# Mutating a nanobody against a Pseudomonadota aldolase

The target is an aldolase from Pseudomonadota, possibly a single domain of it: MIENHALARIRAGGVALGLGVHHLRTAATGMLAEAAGVDWLFIDAEHGGFSEDQATQVAIAALPTRVTPIVRVCKGALDQAPRVLDNGAMGVVIPHIDTAEEARAVVEACKYPPLGHRSLGGPCAQAGYAALPAGELMAEMNKRLLTIVMIETPQAVENAEAIAAVPGIDCLMIGTSDLTAEMGIPGQIGHERVKAAYAAVIGACRKHGKITGMGGVYDEQNAPVYIGMGARLVLSGSDHALLMGALKARTGFLRSITV

The starting nanobody, numbered sequentially along its chain as the target is: QVQLVESGGGSVQAGGSLRLSCVASGDFGSIFTVGWFRQAPGKEREGVAALDLFEDKPYYADSVKGRFTVSLDNAKNTVYLQMNSLKPEDTALYYCAANKDEGGDWVNEKSYNYWGQGTQVTVSA

Backbone model:
């Protein structure tokens, strides 16, 4: 049975640092991330242009590493979630969840009985293709594979406690950029309304024993605030943005050399 | 190190237009955001506009939205602030600032690593 190392780090009181994967469609992605100190992958099949097969191949290749592969499925494509969970993902992210009713539908699709109605897909990579009794396999997968919902609207924030209370939801992840846009203050990630939203979501997660996640906050001013408040499943940036930043710095320097 | 030099300030009557320039030199290639700030006499410095250079995405304060436009000329390492329909309330010392960090809060002056010296804009009634 593959360990969920990101979950283990959070349960030990640490912060799990993730890499947004938009363009790295190679089996090497997990190994590269591990070498860089990353704890989990956010494999983005919503905005990253991944096919389902590409996302699951990256996920399977990461399973032997200490990096936990988590896949974000397309907005409103909940039918994709059990397929990625059958095929190597140690968690799934469902975007745009505003209500407890929507969160319950996510659990129905992503968790095995008695939590939900996910059907058995047979032997899986996360179990090392071991022959386990079905009841044992279902119970272990329900514990190890994370069901994550994104909080990215004022309505979702208002409903955060009701969402966090849903059995089978493991994590509420704040999509900070989209939240600021929905609030009418795009890009103001340190605004007092955003701090209040973090406090509300973190409070709800604490009350119900759930994990708080954070995306879209990487700066020296705000990241310490929100991590200090309780954000634990934390994106560190995306592959294309980090690469572009490093390339711009290097080419800017080399271009400045006088010939 | 990045050096920023603003220009294009001056005096104009209400309803007029000005274009500010921010010319960048040095290690500008690693900059994620260029912001424009202003400080009126006796007031705190406030964010006016910003441009995310990675996504080419502009941000504006509500007080200037629809009147001001921020843009980049990559060939010249120059960021422009086009200011139309100017009001006396726009009178201020205008600063260009640059941020090397992804995901910074564009209105927060503490997010910016490099600052220009400022250029004065005066709008008469």
């Amino acid at each position: 049975m593959i360990e969920n190392h990101a979950l283990a780090r959070i349960r030990a009181g640490g912060v799990a640092l993730g890499l947004g994967v938009h363009h790295l469609r190679t089996a090497a992605t997990g190994m590269l991330a591990e070498a860089a100190g990353v704890d989990w992958l956010f494999i983005d099949a919503e905005h990253g242009g991944f096919s389902e097969d590409q996302a699951t191949q990256v996920a399977i290749a990461a399973l032997p590493t200490r990096v936990t592969p988590i896949v974000r499925v397309c907005k409103g494509a909940l039918d994709q979630a059990p397929r990625v969970l059958d095929n190597g993902a140690m968690g799934v992210v469902i975007p745009h969840i505003d209500t407890a009713e929507e969160a319950r539908a996510v659990v129905e699709a992503c968790k095995y009985p008695p939590l939900g109605h996910r059907s058995l897909g047979g032997p899986c990579a996360q179990a090392g293709y071991a022959a386990l009794p079905a009841g044992e396999l279902m119970a272990e997968m329900n514990k190890r594979l994370l069901t994550i919902v994104m909080i990215e609207t004022p309505q979702a924030v208002e409903n955060a406690e009701a969402i966090a209370a849903v059995p089978g939801i493991d994590c509420l992840m704040i999509g900070t950029s989209d939240l600021t846009a929905e609030m009418g203050i795009p890009g103001q990630i340190g605004h007092e309304r955003v701090k209040a939203a973090y406090a509300a979501v973190i409070g709800a997660c604490r009350k119900h024993g759930k994990i708080t996640g954070m995306g879209g906050v990487y700066d020296e001013q705000n990241a310490p605030v929100y991590i200090g408040m309780g954000a634990r499943l934390v994106l560190s940036g995306s592959d294309h943005a980090l690469l572009m930043g490093a390339l711009k710095a290097r080419t800017g320097f080399l271009r400045s050399i006088t010939v | 190190q990045v050096q920023l030099v603003e220009s294009g300030g001056g005096s104009v009557q209400a309803g007029g237009s000005l274009r500010l320039s921010c010319v960048a030199s040095g290690d500008f290639g690693s900059i994620f955001t260029v912001g424009w700030f202003r400080q009126a006499p006796g007031k705190e410095r406030e964010g006016v506009a910003a441009l995310d250079l990675f996504e080419d995405k502009p941000y504006y304060a509500d007080s200037v939205k629809g009147r001001f436009t921020v843009s980049l000329d990559n060939a010249k390492n120059t960021v422009y602030l086009q200011m139309n329909s100017l009001k006396p309330e726009d009178t201020a010392l205008y600063y260009c600032a640059a941020n090397k960090d992804e995901g910074g809060d564009w209105v927060n002056e503490k997010s910016y690593n490099y600052w220009g010296q400022g250029t004065q804009v005066t709008v008469s009634a």

All structures and binding outcomes here are computational predictions, and none has been measured.

## Asn108Tyr and Lys110Arg

The first candidate, with Asn108Tyr and Lys110Arg in CDR3, ranks far worse than the starting design, which remains the incumbent. In that design, Lys110 rests against the target's Gln221 and Asn108 just brushes it. Two larger side chains may crowd this spot, but the candidate has no reliable pose in which to check.

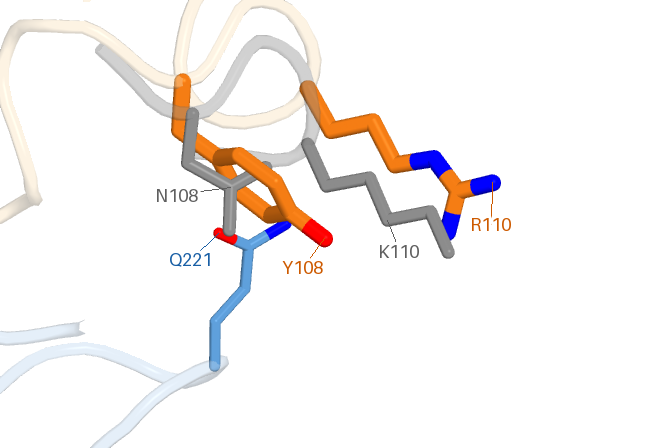
Asn108Tyr and Lys110Arg beside Gln221, with old side chains in gray, new ones in orange and target residues in blue. In every panel, a dashed line is a polar contact in that particular model; only those that persist from model to model count as bonds in the text.

## Phe54Gly and Asp105Lys

With Phe54Gly and Asp105Lys, the modelled interaction gets much weaker and no dependable pose emerges. The incumbent's Phe54, in CDR2, lies on the target's helical His240, Ala241 and Met244. Its Asp105, in CDR3, contacts the target's Gln188 and hydrogen-bonds to the Gly190 backbone. Glycine removes a hydrophobic ring and lysine cannot accept that bond, so either could be costly.

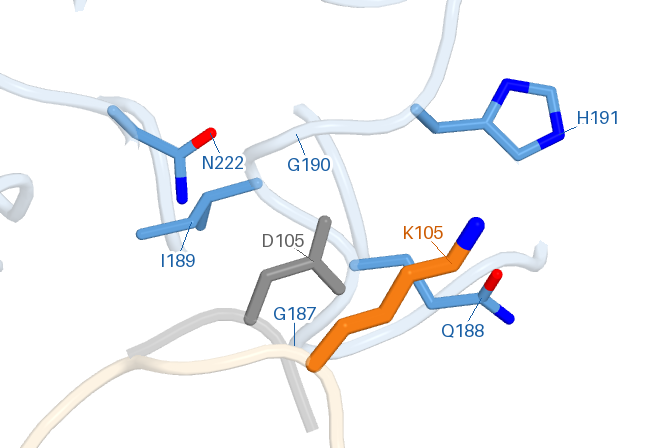
Asp105Lys with the target's Gly187 to His191 and Asn222.

## Gly103Lys and Ser111Pro

Gly103Lys with Ser111Pro is computed to be strongly unfavorable, again without a trustworthy pose. Both original CDR3 residues only graze the target, Gly103 at Ile189, Tyr218 and Asp219, and Ser111 at Asp219 and Gln221. Such light contacts explain little, though replacing glycine or introducing proline can restrict a loop's shape.

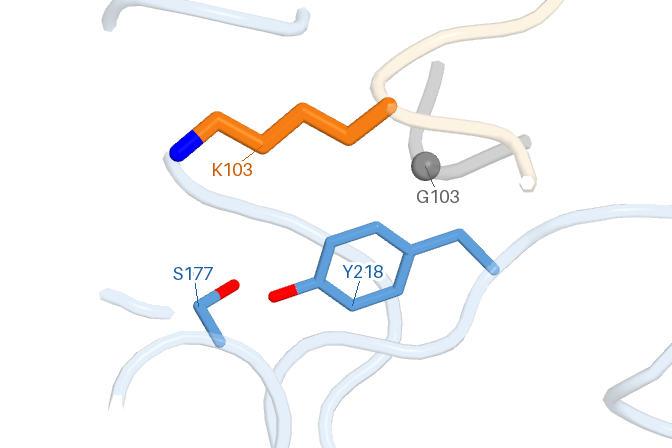
Gly103Lys near the target's Ser177 and Tyr218.

## Phe54Tyr, Tyr59Arg and Gly104Asn

Combining Phe54Tyr, Tyr59Arg and Gly104Asn gives a candidate that ranks far worse and cannot be placed with confidence. A hydroxyl is added to the ring that lay on the target helix. Arginine replaces the CDR2 tyrosine covering the target's Pro186 and Gly187, and asparagine replaces a CDR3 glycine that skimmed Gly187, Ile189 and Asp219. Their effects cannot be separated.

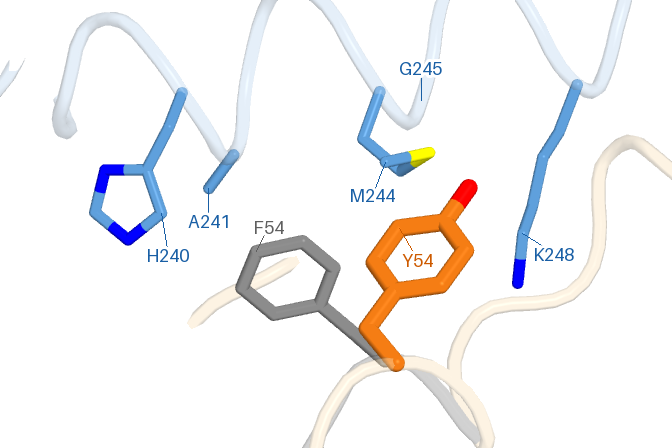
Phe54Tyr against the target's His240, Ala241, Met244, Gly245 and Lys248.

## Gly103Met and Val107Ile

Gly103Met and Val107Ile leave predicted binding about unchanged, and the incumbent stays. Met103 makes no lasting target contact, while Ile107 sits on the target's Gln188 just as valine did. Position 103 apparently can hold a long side chain, so bulk there is unlikely by itself to explain the earlier Gly103Lys result.

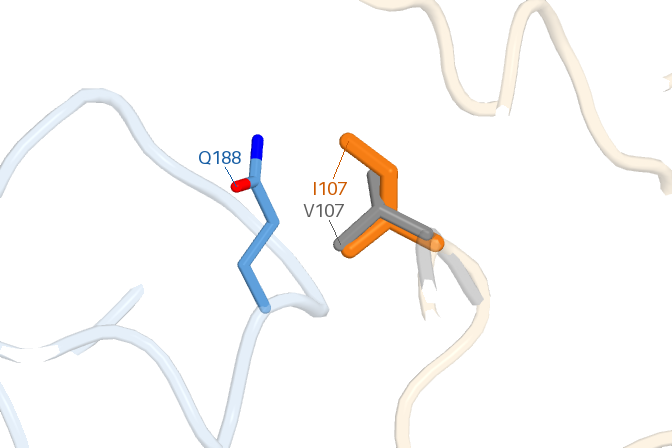
Val107Ile beside the target's Gln188.

## Asp27Asn, Gly29Phe and Glu102Arg

The candidate carrying Asp27Asn, Gly29Phe and Glu102Arg is predicted to bind more weakly. In CDR1, positions 27 and 29 touch the target only lightly before and after, and neighboring Ser30 loses its contact with the target's Ala249. In CDR3, Glu102 lay against the target's Tyr218, whereas arginine leans on Ala241 instead. Either lost contact may contribute.

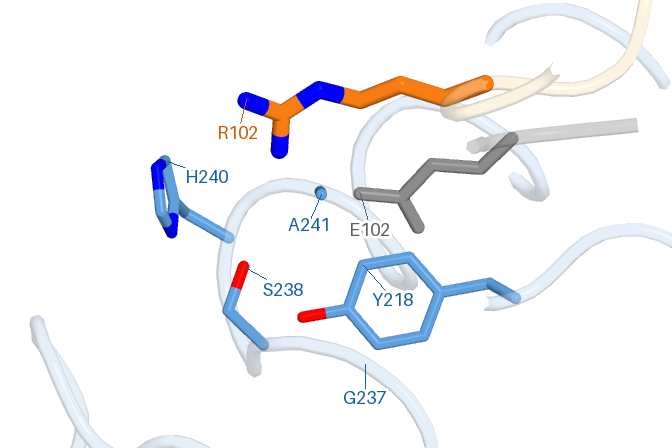
Glu102Arg among the target's Tyr218, Gly237, Ser238, His240 and Ala241.

## Tyr59Arg, Asp101Tyr and Asp105His

Tyr59Arg, Asp101Tyr and Asp105His together rank far worse, with no credible pose. The binder's Asp101 sits near the target's like-charged Glu220, so removing its charge might seem helpful. Any benefit could be masked, however, by replacing both the ring on the target's Pro186 and the carboxylate bonded to its Gly190.

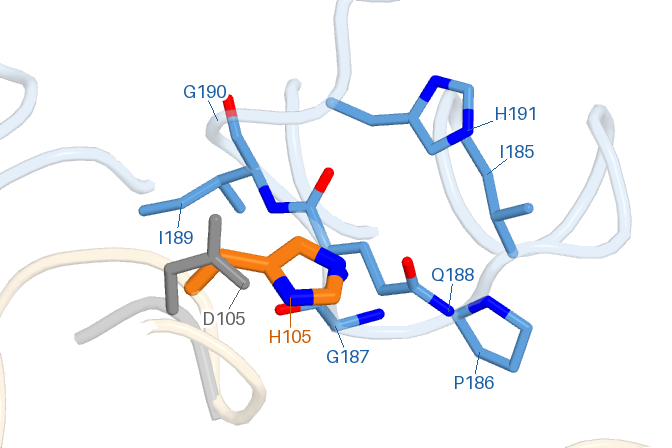
Asp105His, laid onto the earlier design's pose, with the target's Ile185 to His191.

## Gly104His and Val107Ile

Gly104His with Val107Ile is predicted to bind better, and this candidate becomes the incumbent. The contacts do not show why. His104 grazes the target's Gly187, Ile189 and Asp219 as glycine did, and Ile107 stays on Gln188. Val107Ile appeared earlier in a neutral pair, which hints at a role for position 104, but neither mutation is tested alone.

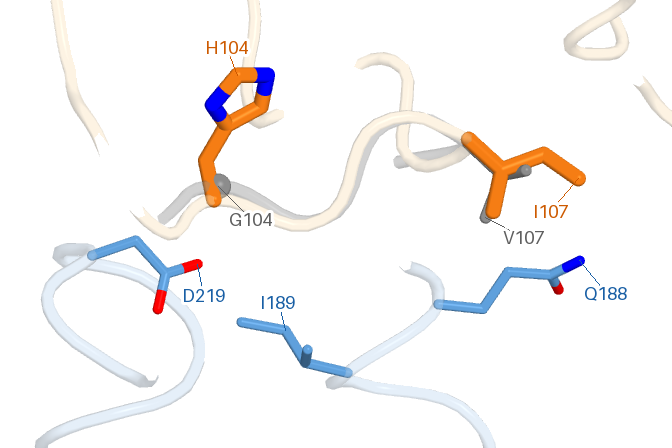
Gly104His and Val107Ile near the target's Gln188, Ile189 and Asp219.

## Asp27Leu and Phe54Gly

Asp27Leu plus Phe54Gly is computed to be unfavorable. Leu27 gives up the aspartate's faint contacts with the target. Where Phe54 pressed on the target's Ala241 and Met244, glycine merely skims His240 and Met244. The binder's Leu53 gains a backbone hydrogen bond to the target's Lys248, but Ser30 leaves Ala249. The lost hydrophobic packing plausibly outweighs the new bond.

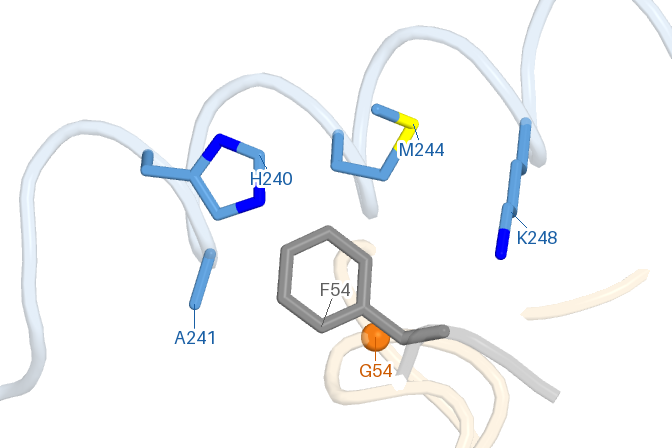
Phe54Gly facing the target's His240, Ala241, Met244 and Lys248.

## Phe54Ile, Asn99Ser and Glu102Phe

The modelled interaction gets stronger with Phe54Ile, Asn99Ser and Glu102Phe, and all three are carried forward. Ile54 keeps the packing on the target's Ala241 and Met244 and adds Lys248. Position 99 has no persistent target contact as either residue.

Glu102 reached only the target's Tyr218, but phenylalanine also covers Gly237, Ala241 and Leu242, a largely nonpolar patch that should suit a ring better than a carboxylate. Next door, the binder's Asp101 now lies against the target's Asp219, despite their like charges, and hydrogen-bonds to the Glu220 backbone. Phe102 is an appealing explanation, though the credit belongs to the set.

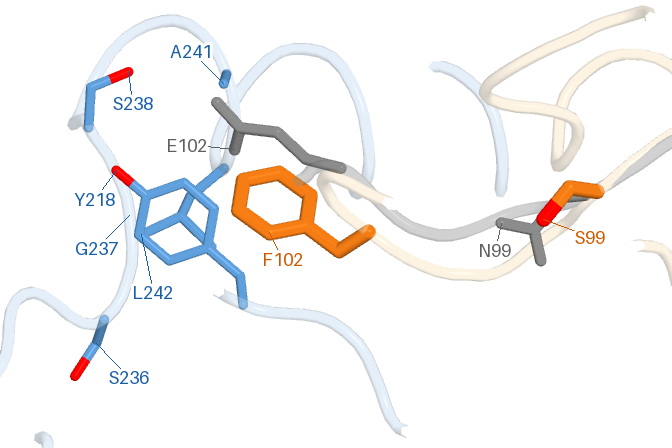
Glu102Phe and Asn99Ser, with the target's Tyr218, Ser236 to Ser238, Ala241 and Leu242.

## His104Ala and Asn108Ser

Adding His104Ala and Asn108Ser yields a candidate that ranks better and takes over as the incumbent. Ser108 hydrogen-bonds to the target's Gln221, which asparagine only brushed. Ala104 retains just a light touch on the target's Asp219, and Phe102 gains a backbone-to-backbone hydrogen bond with that residue. Smaller side chains may let CDR3 settle more snugly, and the histidine ring appears dispensable.

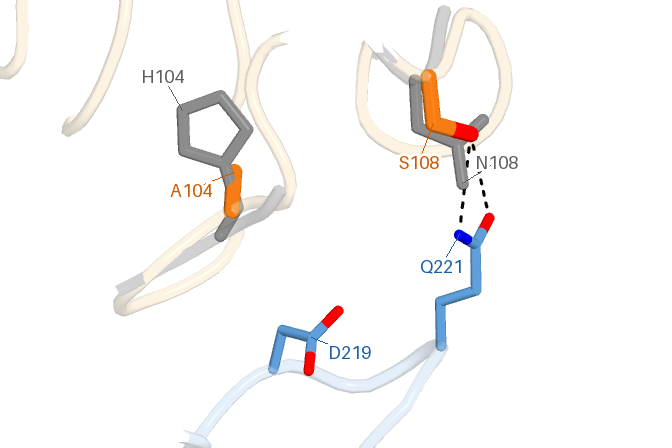
His104Ala and Asn108Ser beside the target's Asp219 and Gln221.

## Asp101Thr and Phe102Tyr

With Asp101Thr and Phe102Tyr, the nanobody is predicted to bind worse. Thr101 still touches the target's Asp219 and avoids the charge repulsion, but loses both the packing on Glu220 and the bond to its backbone. Tyr102 covers the same patch as phenylalanine and bonds to the target's Ser238 backbone, while the backbone bond with Asp219 disappears. The original hydrogen bonds seem worth more than what replaces them.

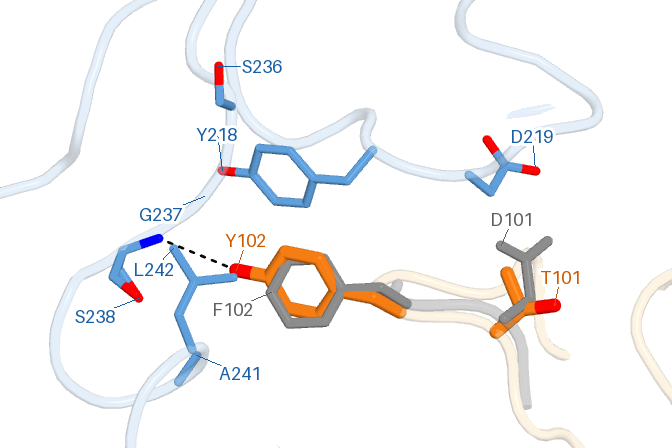
Asp101Thr and Phe102Tyr with the target's Tyr218, Asp219, Ser236 to Ser238, Ala241 and Leu242.

## Ile54Phe, Asp101Ser and Phe102Glu

Ile54Phe, Asp101Ser and Phe102Glu make the modelled interaction much weaker. Two of these restore starting residues: Phe54 trades the target's Lys248 for His240, and Glu102 retreats to Tyr218 alone. Ser101 barely reaches the target's Asp219.

The binder's Trp106 gains contact with the target's Gln188, but Ser108 loses its bond to Gln221, and Gly29 loses a backbone bond that the incumbent makes with Ala249. Losses this widespread suggest that the contacts support one another.

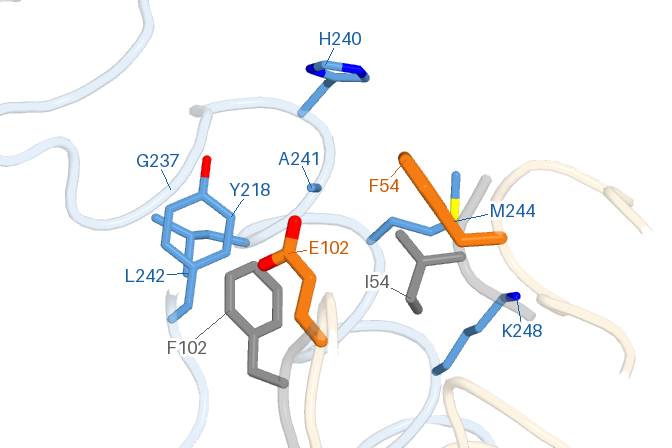
Ile54Phe and Phe102Glu with the target's Tyr218, Gly237, His240 to Leu242, Met244 and Lys248.

## Gly29Ala, Tyr59Thr and Phe102Gln

This candidate, bearing Gly29Ala, Tyr59Thr and Phe102Gln, ranks far worse. Ala29 lacks glycine's backbone bond to the target's Ala249, and Thr59 only grazes Pro186 where tyrosine covered both it and Gly187. Gln102 touches and hydrogen-bonds to the target's Ala241 but abandons the rest of the patch and the Asp219 bond. The binder's Ile54 and Asp101 also lose packing, on Lys248 and Glu220 respectively. One new polar bond probably cannot offset losses in all three CDRs.

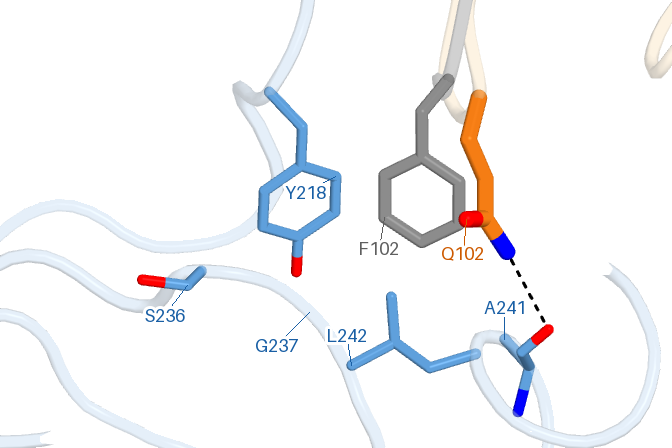
Phe102Gln near the target's Tyr218, Ser236, Gly237, Ala241 and Leu242.

## Asp101Ser and Asp105Asn

The pair Asp101Ser and Asp105Asn is computed to be highly unfavorable and yields no reliable pose. Each incumbent aspartate bonds to the target backbone, Asp101 at Glu220 and Asp105 at Gly190, with the latter also resting on Gln188 and Ile189. Asparagine keeps nearly the same shape, so the carboxylate at 105 may matter, although the accompanying mutation leaves that uncertain.

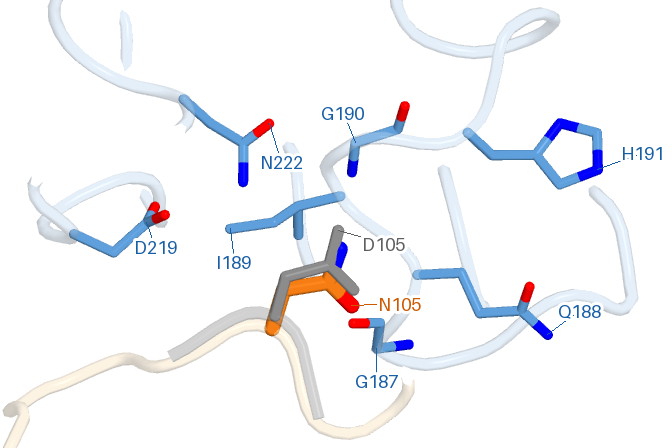
Asp105Asn with the target's Gly187 to His191, Asp219 and Asn222.

## Gly29Leu and Asp101Ser

Gly29Leu with Asp101Ser ranks worse. Position 29 swaps its backbone bond with the target's Ala249 for one with Lys248, and Ser101 has no stable target contact. The binder's Ile31 and Asp105 gain bonds to Lys248 and Asn222 respectively, and Trp106 gains packing on Gln188. Meanwhile, Phe102 loses its bond with the target's Asp219, Asp105 leaves Gln188 and Lys110 leaves Gln221.

Asp101Ser keeps a pose here, which strengthens the suspicion that Asp105Asn disrupted the previous candidate.

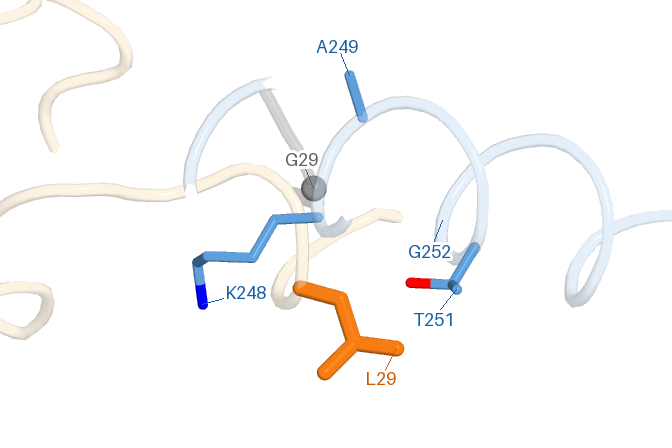
Gly29Leu beside the target's Lys248, Ala249, Thr251 and Gly252.

## The final design and what this target wants

The best design is the incumbent established by His104Ala and Asn108Ser. Relative to the start, it carries Phe54Ile, Asn99Ser, Glu102Phe, Gly104Ala, Val107Ile and Asn108Ser. It ranks far better than the starting nanobody and has a confidently predicted interface.

Its sequence is: QVQLVESGGGSVQAGGSLRLSCVASGDFGSIFTVGWFRQAPGKEREGVAALDLIEDKPYYADSVKGRFTVSLDNAKNTVYLQMNSLKPEDTALYYCAASKDFGADWISEKSYNYWGQGTQVTVSA

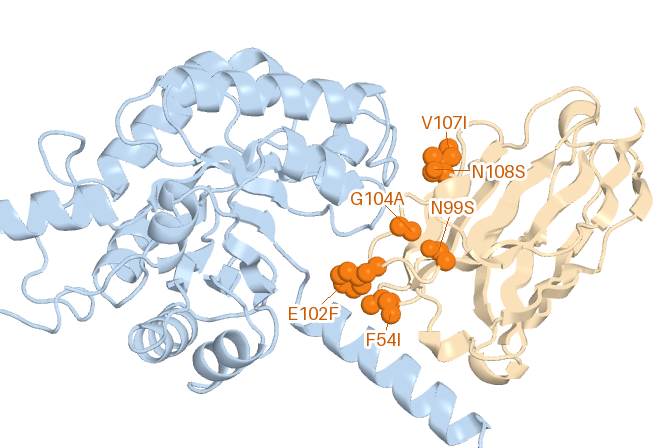
The final complex, with the target in pale blue, the binder in pale orange and side chains that differ from the start as orange spheres.

On the target's helical surface, the predictions favor hydrophobic side chains. The binder's Phe102 spans Ala241, Leu242 and the nearby loop residues Tyr218 and Gly237, while Ile54 covers Ala241, Met244 and Lys248. In CDR1, Phe32 rests on the target's Gly245 and Gly29 makes a backbone bond with Ala249.

Along the target loop from Pro186 to Gly190, they favor rings and backbone hydrogen bonds. The binder's Tyr59 covers Pro186 and Gly187, Trp106 bonds to the Pro186 backbone, Ile107 lies on Gln188, and Asp105 bonds to the Gly190 backbone. At the target's Asp219 to Gln221, the favored arrangement has Asp101 bonded to the Glu220 backbone, a small Ala104, and Ser108 and Lys110 on Gln221.

The predictions argue against polar or charged replacements for Phe102, glycine at 54, larger residues at 29 and loss of Tyr59. Every candidate that replaces Asp101 or Asp105 also ranks lower, even though Asp101 sits beside two acidic target residues. Because mutations always come in combination, these are preferences inferred from patterns, and the individual contribution of each remains untested.